Target, a ribosome-associated protein from Bacillota: MYKEIKIQEEYIKLDQLLKMADLVQSGGHAKLMIQDGMVKLNGIKEYQRGKKIRVGDVVEIQGNKVKVIE

Starting design, a 94-residue minibinder: SELKAILREAFKLQSIIADIQRGGPNAEAEPEEVDEEDLEGVTREQVLELVEQLIEASEELRRRARRAGYSRRVRRIIREVRAALREARRRLLQ

The predicted pose of the binder on its target:
Amino acid sequence: MYKEIKIQEEYIKLDQLLKMADLVQSGGHAKLMIQDGMVKLNGIKEYQRGKKIRVGDVVEIQGNKVKVIE
Amino acid sequence: SELKAILREAFKLQSIIADIQRGGPNAEAEPEEVDEEDLEGVTREQVLELVEQLIEASEELRRRARRAGYSRRVRRIIREVRAALREARRRLLQ
Repeated sequence: MYKEIKIQEEYIKLDQLLKMADLVQSGGHAKLMIQDGMVKLNGIKEYQRGKKIRVGDVVEIQGNKVKVIE
Repeated sequence: SELKAILREAFKLQSIIADIQRGGPNAEAEPEEVDEEDLEGVTREQVLELVEQLIEASEELRRRARRAGYSRRVRRIIREVRAALREARRRLLQ
């Protein structure tokens, strides 16, 4: 699955992005998935739940891709 | 601990790489501060895997920067990031 998420601010935190995209059930679920290394940012595993995700970034979790756009 | 220190550095280097990937020839490439809570729960094996992925990404950036004529500042930052990543790997493999 591929989604585009539009943000109006400079960034969105990774755990919030996953919730906004409906790819996790809660902030706690997002934290566990991120800590388990199940999330990639721009092709690289990301372990920081509060990572700032900016326009142009692509996040992948369990075969789902989310691109952040303006 | 030494593992957390290595991970903290890796996260900072990762933010620089992402900034360059995003911004290209004139990227600001400033490291982001690391939330200490995010250092918990990451194993040595996961840190090594992350560092290896960052090394590979930094190699791609080095080649891209040479082909596309990135600024001397950005090319220097890429070299410094690559050196720091190799040192991090060396410490993890001890």

The site centers on a target loop running through Ile44, Lys45, Glu46, Tyr47 and Gln48, which offers hydrophobic surface, charges and exposed backbone. Target Arg49, Lys51, Arg54 and Asp57 add further charges. All structures and outcomes here are computed rather than measured, so read every effect on binding as a prediction.

The binder meets the site with Phe11, Gln14 and Arg22 from helix 1, Glu37 and Asp38 from helix 2, loop residues Glu32 and Val42, and a face of helix 3 spanning Gln46 to Leu54. Each new design is built on the best one so far, the incumbent, and compared with it.

## Design 1: p.Asp38Leu

The p.Asp38Leu substitution is predicted to reduce affinity for the target sharply. In the incumbent, Asp38 of helix 2 rests against target Gln48. Leucine replaces its carboxylate with a bulkier, purely hydrophobic group. The variant has no reliable modeled placement on the target, so there are no new contacts to explain the loss. The starting design stays.

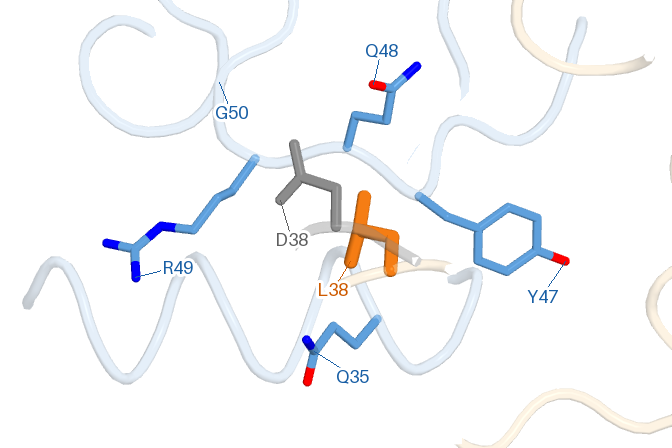
The p.Asp38Leu edit, with the old side chain in gray, the new one in orange, and target residues including Tyr47, Gln48 and Arg49 in blue. In every panel, a dashed line is a polar contact in that particular model; the discussion ignores those that don't recur across predictions.

## Design 2: p.Val34Ile and p.Glu49Tyr

With p.Val34Ile and p.Glu49Tyr together, predicted engagement with the target fades badly. Binder Val34, in a loop, only grazes target Gln48, whereas Glu49 of helix 3 lies against target Lys45 and forms a salt bridge with it. Tyrosine cannot supply that charge, which may matter, but the variant's binding mode is uncertain and neither edit is tested alone. Both are dropped.

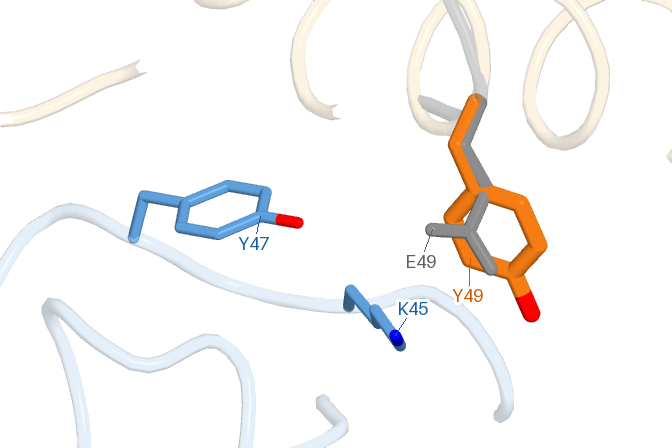
The p.Glu49Tyr edit near target Lys45 and Tyr47, with the variant overlaid on the earlier design's pose.

## Design 3: p.Phe11Leu and p.Asp38Thr

Against the target, the variant carrying p.Phe11Leu and p.Asp38Thr is predicted to perform better than the incumbent. Phe11 of helix 1 touches target Tyr47 and Gln48, and the smaller leucine keeps only Gln48. Position 38 does the reverse: aspartate touches Gln48, while threonine also reaches Tyr47. Elsewhere, the backbone of binder Asp35 gains a hydrogen bond to target Gln48, and binder Glu37 loses its salt bridge with target Arg49.

Threonine's methyl group may take over some of the ring packing that phenylalanine gives up, though the gain belongs to the pair. Both edits enter the incumbent.

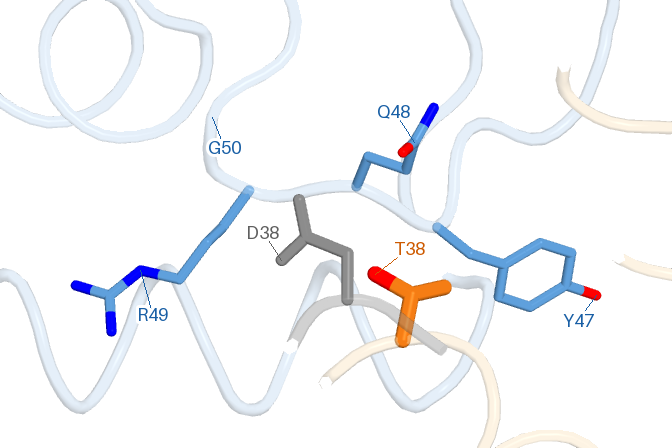
The p.Asp38Thr edit beside target Tyr47, Gln48, Arg49 and Gly50.

## Design 4: p.Thr38Asp

The p.Thr38Asp variant's modeled binding falls far short of the incumbent's. Thr38 sits against target Tyr47 and Gln48, and with aspartate restored, no convincing complex emerges. This reversion leaves p.Phe11Leu as the only change from the start, showing that it does not deliver the earlier gain alone. Alongside Leu11, threonine appears important, and it is retained.

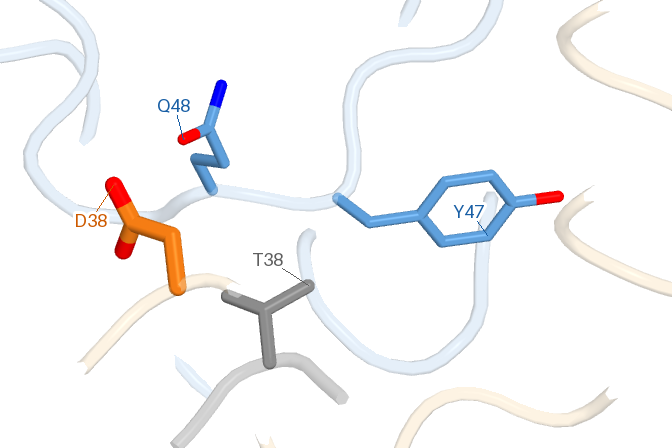
The p.Thr38Asp edit beside target Tyr47 and Gln48.

## Design 5: p.Gln14Arg

The p.Gln14Arg edit makes predicted binding much weaker. Gln14 of helix 1 hydrogen-bonds to target Glu46 and to the backbone of target Lys45. Arginine might seem a natural partner for a glutamate, but it is longer than glutamine and its side chain cannot accept hydrogen bonds. That mismatch is a plausible cause, although the variant yields no dependable structure to check. Gln14 stays.

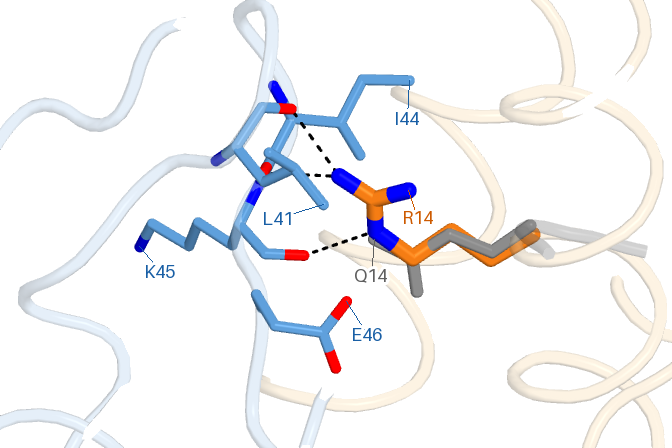
The p.Gln14Arg edit with target Leu41, Ile44, Lys45 and Glu46.

## Design 6: p.Gln46Leu

With p.Gln46Leu, the binder is expected to rank far below the incumbent. Binder Gln46, in helix 3, leans on target Tyr47. Leucine can generally pack against an aromatic ring too, yet this variant finds no well-defined position on the target. The old contact does not explain why, and the edit is discarded.

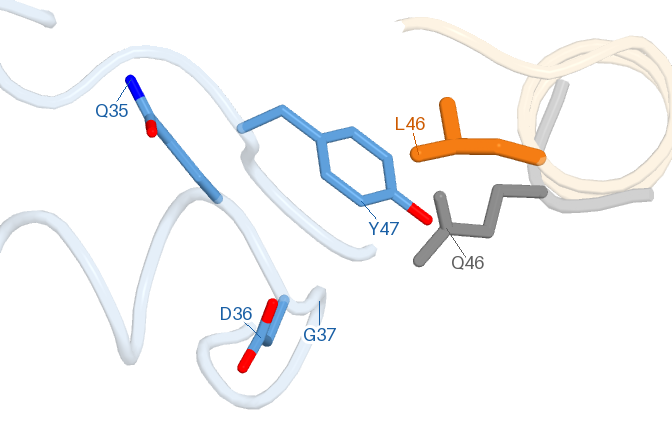
The p.Gln46Leu edit with target Gln35, Asp36, Gly37 and Tyr47.

## Design 7: p.Glu49Gln and p.Ala57Leu

Together, p.Glu49Gln and p.Ala57Leu greatly reduce computed affinity for the target. Both lie in helix 3, where Glu49 pairs with target Lys45 and Ala57 touches target Ile44. Glutamine keeps the shape of glutamate but removes its charge, while leucine may crowd a space that alanine already fills. Either could be responsible, and the modeled complex is too uncertain to tell. Neither is kept.

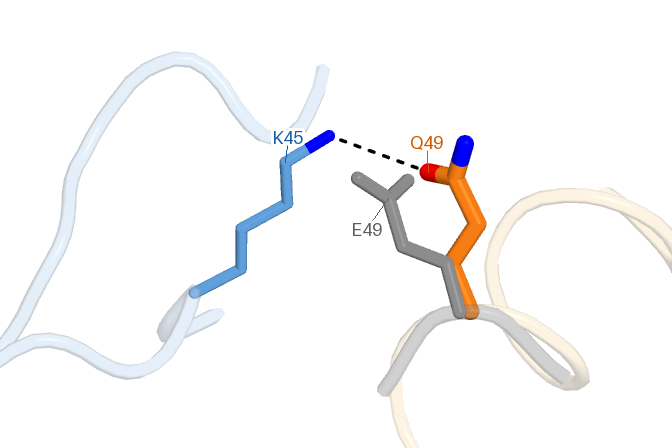
The p.Glu49Gln edit next to target Lys45.

## Design 8: p.Arg22Asp

The p.Arg22Asp variant's engagement with the target is predicted to fade steeply. Arg22 of helix 1 lies against target Arg54, despite their like charges, and forms a salt bridge with target Asp57. Reversing the charge could relieve one repulsion, but it would put an acid near Asp57 and shorten the side chain that packs against Arg54. This remains an inference, as the variant has no trustworthy pose. Arg22 stays.

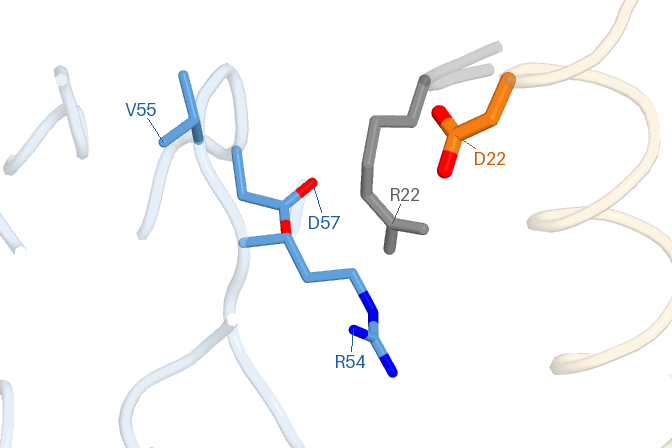
The p.Arg22Asp edit with target Arg54, Val55 and Asp57.

## Design 9: p.Gln53Tyr

Against the target, the p.Gln53Tyr variant is predicted to perform far worse than the incumbent. Gln53 of helix 3 touches target Ile44 and hydrogen-bonds to the backbone of target Lys45. A large, rigid ring probably cannot reproduce the flexible amide's approach to that backbone. No clear binding mode emerges, and the incumbent stands.

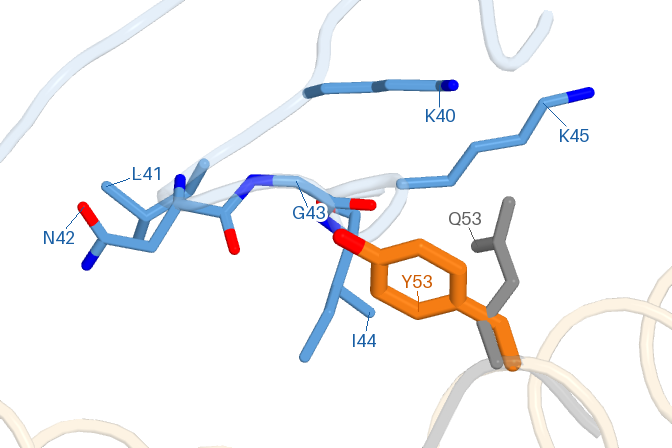
The p.Gln53Tyr edit beside target Lys40 through Lys45, with the variant superimposed on the earlier design's pose.

## Design 10: p.Val34Ile and p.Glu49Tyr

With p.Val34Ile and p.Glu49Tyr, now added to Leu11 and Thr38, modeled binding underperforms that of the incumbent. Ile34 skims target Gln48 just as valine does. Tyr49 still lies against target Lys45, but the salt bridge is gone. One helical turn away, binder Gln53 also loses its contact with target Ile44 and its hydrogen bond to the Lys45 backbone.

These changes point toward position 49, without isolating it, and show how edits can disturb an unchanged neighbor. The pair is dropped again.

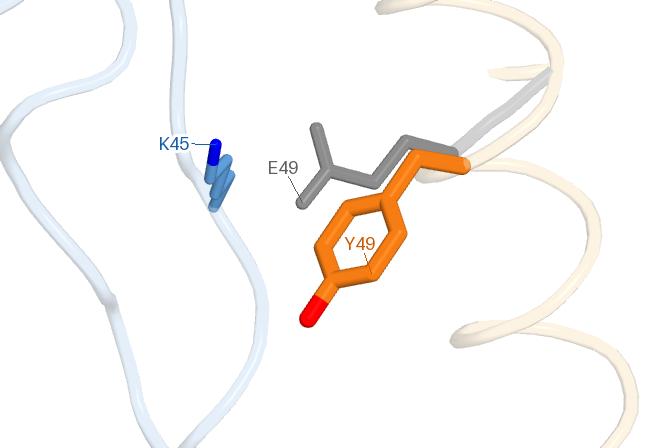
The p.Glu49Tyr edit next to target Lys45.

## Design 11: p.Val42Gln

The p.Val42Gln edit makes predicted binding stronger. This binder position, in the loop between helices 2 and 3, contacts target Tyr47 both before and after. The new contact appears elsewhere, as binder Asp35 settles against target Gln48. The longer, more polar glutamine may let this stretch seat more comfortably while still covering the ring, though the contacts offer only a partial explanation. Gln42 joins the incumbent.

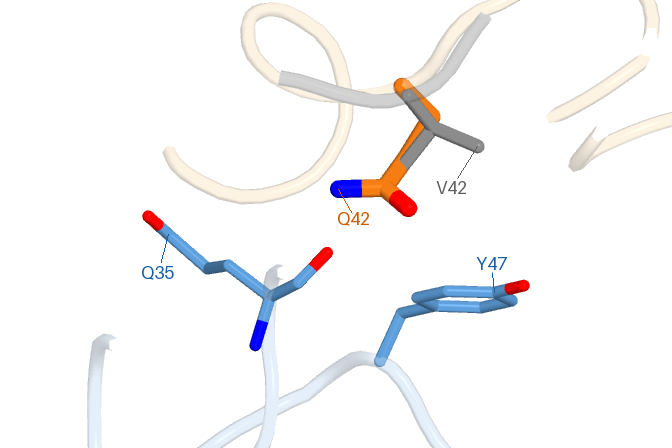
The p.Val42Gln edit with target Gln35 and Tyr47.

## Design 12: p.Thr38Asp

With p.Thr38Asp, now in the presence of Gln42, the binder is expected to rank far below the incumbent. Here Thr38 packs against target Tyr47 and Gln48 and hydrogen-bonds to the Tyr47 backbone. Asp38 keeps Gln48 but leaves Tyr47, bonding instead to the backbone of target Gly50 and, through its own backbone, to target Gln35.

Binder Gln42 and Gln46 gain hydrogen bonds to the backbones of target Gln35 and Asp36, respectively. Meanwhile, binder Gln14 loses its bond to target Glu46, and binder Asp35 lets go of target Gln48. The new bonds apparently do not repay a looser hold on the central loop. Thr38 stays.

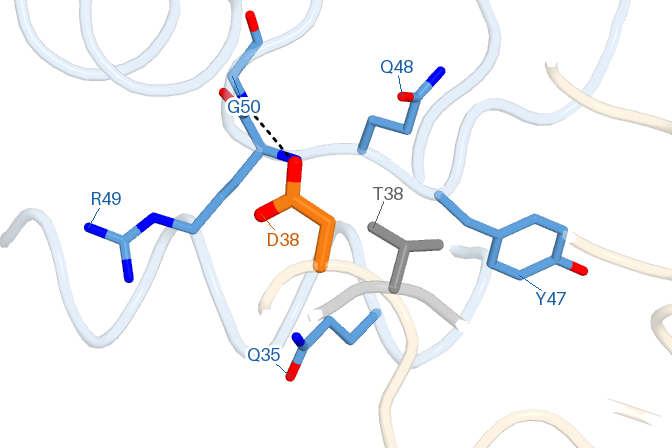
The p.Thr38Asp edit with target Gln35 and Tyr47 through Gly50.

## Design 13: p.Gln14Arg

The p.Gln14Arg substitution, this time alongside Gln42, greatly reduces predicted affinity. In place of glutamine's hydrogen bonds to target Lys45 and Glu46, arginine bonds to the backbones of target Leu41, Ile44 and Lys45, packs against Leu41, Ile44 and Glu46, and forms a salt bridge with Glu46. Binder Asp35 loses its packing against target Gln48.

The contacts look richer and do not explain the result. Stripping water from a large charged group may cost more than they return. The edit is rejected.

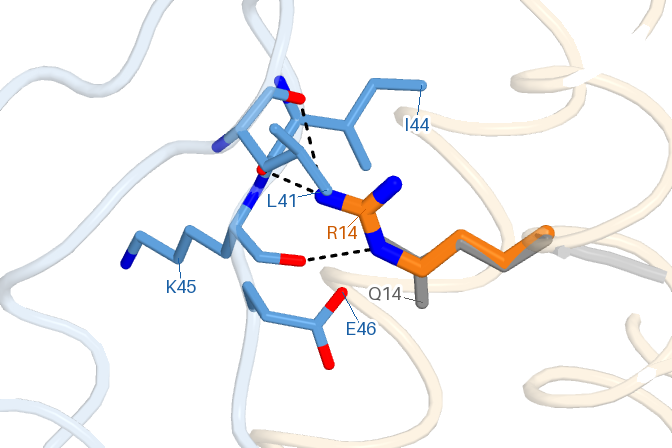
The p.Gln14Arg edit among target Leu41, Ile44, Lys45 and Glu46.

## Design 14: p.Leu11Thr

The p.Leu11Thr variant's computed engagement with the target fades markedly. Thr11 touches target Gln48 as leucine does, but its surroundings rearrange. Binder Thr38 stops packing against target Tyr47 and picks up contacts with target Arg49 and Gln35, while binder Leu39 now meets Tyr47. Binder Asp35 loses its packing against Gln48, and binder Glu37 loses a salt bridge that the incumbent makes with target Lys31.

Leucine's larger hydrophobic side chain may therefore help hold helix 2 in position. Leu11 is retained.

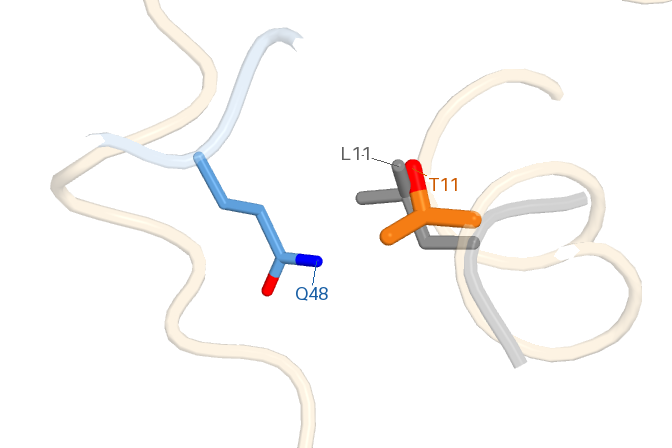
The p.Leu11Thr edit beside target Gln48.

## Design 15: p.Ala18Leu

Against the target, the p.Ala18Leu variant is predicted to perform far better than the incumbent. Ala18 lies in helix 1 between Gln14 and Arg22 and makes no consistent contact. Leucine reaches Leu41 on a target strand, probably burying hydrophobic surface that alanine leaves uncovered.

Binder Arg22 also gains a hydrogen bond to the backbone of target Lys52, and binder Gln53 shifts its packing from target Ile44 to Lys45. The gain comes even though binder Glu32 loses its salt bridge with target Arg54 and binder Asp35 its packing against target Gln48. Leu18 is carried forward.

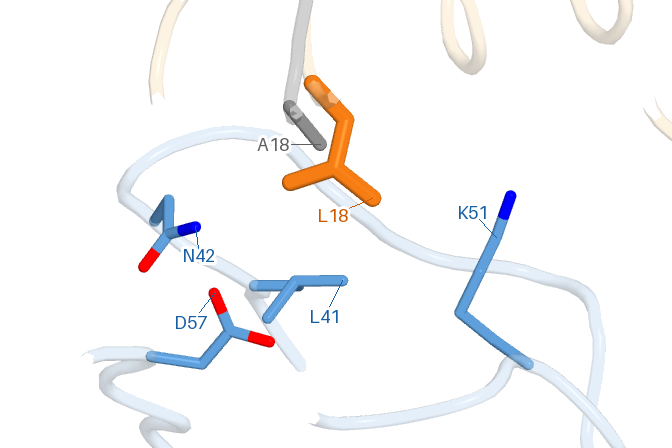
The p.Ala18Leu edit with target Leu41, Asn42, Lys51 and Asp57.

## Design 16: p.Gln14Leu

The p.Gln14Leu variant's modeled binding trails the incumbent's by a wide margin. Leucine touches target Ile44 but gives up the hydrogen bonds to target Glu46 and the Lys45 backbone, possibly leaving those polar groups covered without a partner. Since arginine also fares poorly, this position seems to need a neutral, polar side chain of about glutamine's length. Gln14 stays.

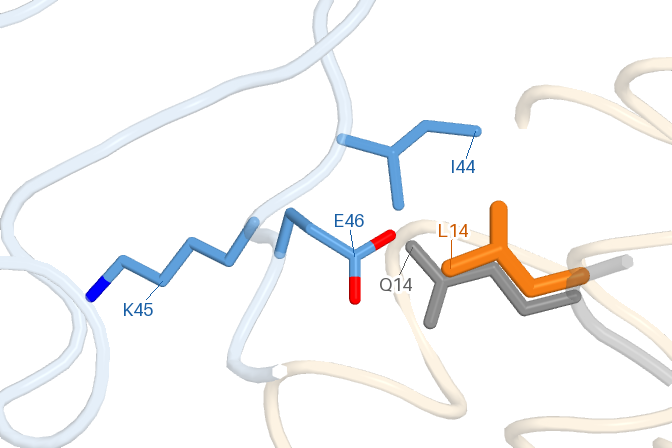
The p.Gln14Leu edit with target Ile44, Lys45 and Glu46.

## Design 17: p.Glu32Ser

The p.Glu32Ser edit leaves predicted binding about the same. Binder Glu32 forms a salt bridge with target Lys51, which the short serine hardly reaches, and binder Gln53 also loses its packing against target Lys45. A salt bridge from a loop may be worth little when water competes for both charges. With no clear gain, the incumbent keeps Glu32.

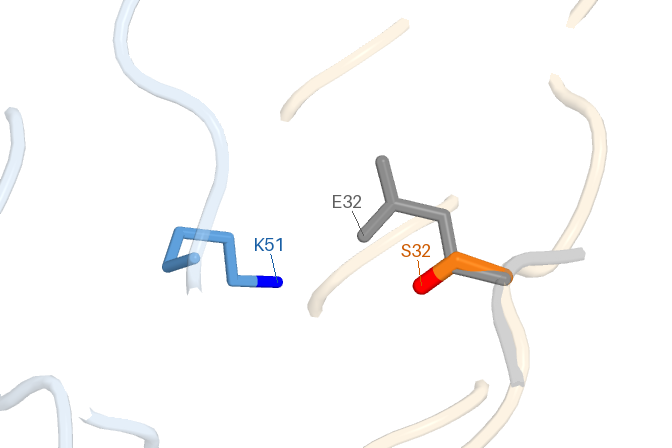
The p.Glu32Ser edit next to target Lys51.

## The resulting binder

The best overall is design 15, which carries p.Phe11Leu, p.Ala18Leu, p.Asp38Thr and p.Val42Gln. It is predicted to bind far better than the starting design, and its interface is modeled with confidence.

Final sequence: SELKAILREALKLQSIILDIQRGGPNAEAEPEEVDEETLEGQTREQVLELVEQLIEASEELRRRARRAGYSRRVRRIIREVRAALREARRRLLQ

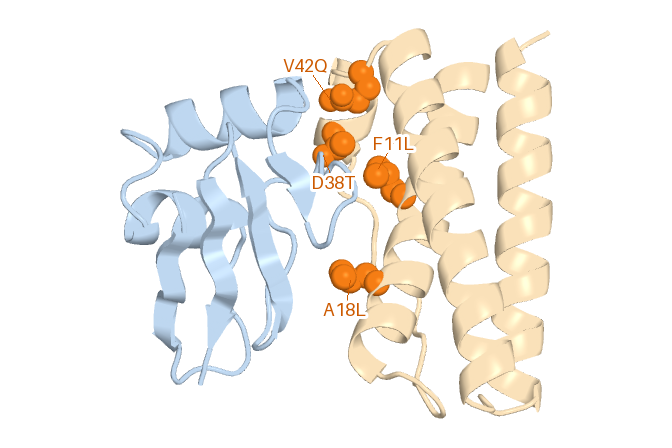
The whole final complex, with the target in pale blue, the binder in pale orange, and side chains that differ from the start as orange spheres.

## What this target wants from a binder

Along binder helix 1, the predictions favor alternating hydrophobic and polar contacts: Leu11 against target Gln48, Gln14 bonding to target Glu46 and the Lys45 backbone, Leu18 covering target Leu41, and Arg22 reaching target Asp57 and the Lys52 backbone. Leucine at 18 brings the largest predicted gain.

Around target Tyr47, they favor uncharged polar side chains that can also pack: binder Thr38, Gln46 and Gln42, the last of which bonds to the backbone of target Gln35 in the final model. In helix 3, they favor keeping the Gln53 amide at the backbone of target Lys45 and probably an acid at 49, although that position is only edited in pairs. Binder Leu50 adds hydrophobic contact with target Tyr47, as Leu54 and Ala57 do with target Ile44. The charge on binder Glu32 appears dispensable.

The predictions disfavor threonine at binder position 11, arginine or leucine at 14, aspartate at 22, leucine at 38 or 46, tyrosine at 53, and aspartate at 38 once Leu11 is present. Overall, they favor adding hydrophobic bulk where a small residue falls short of hydrophobic target surface, while preserving the glutamines that already fit the target's loop.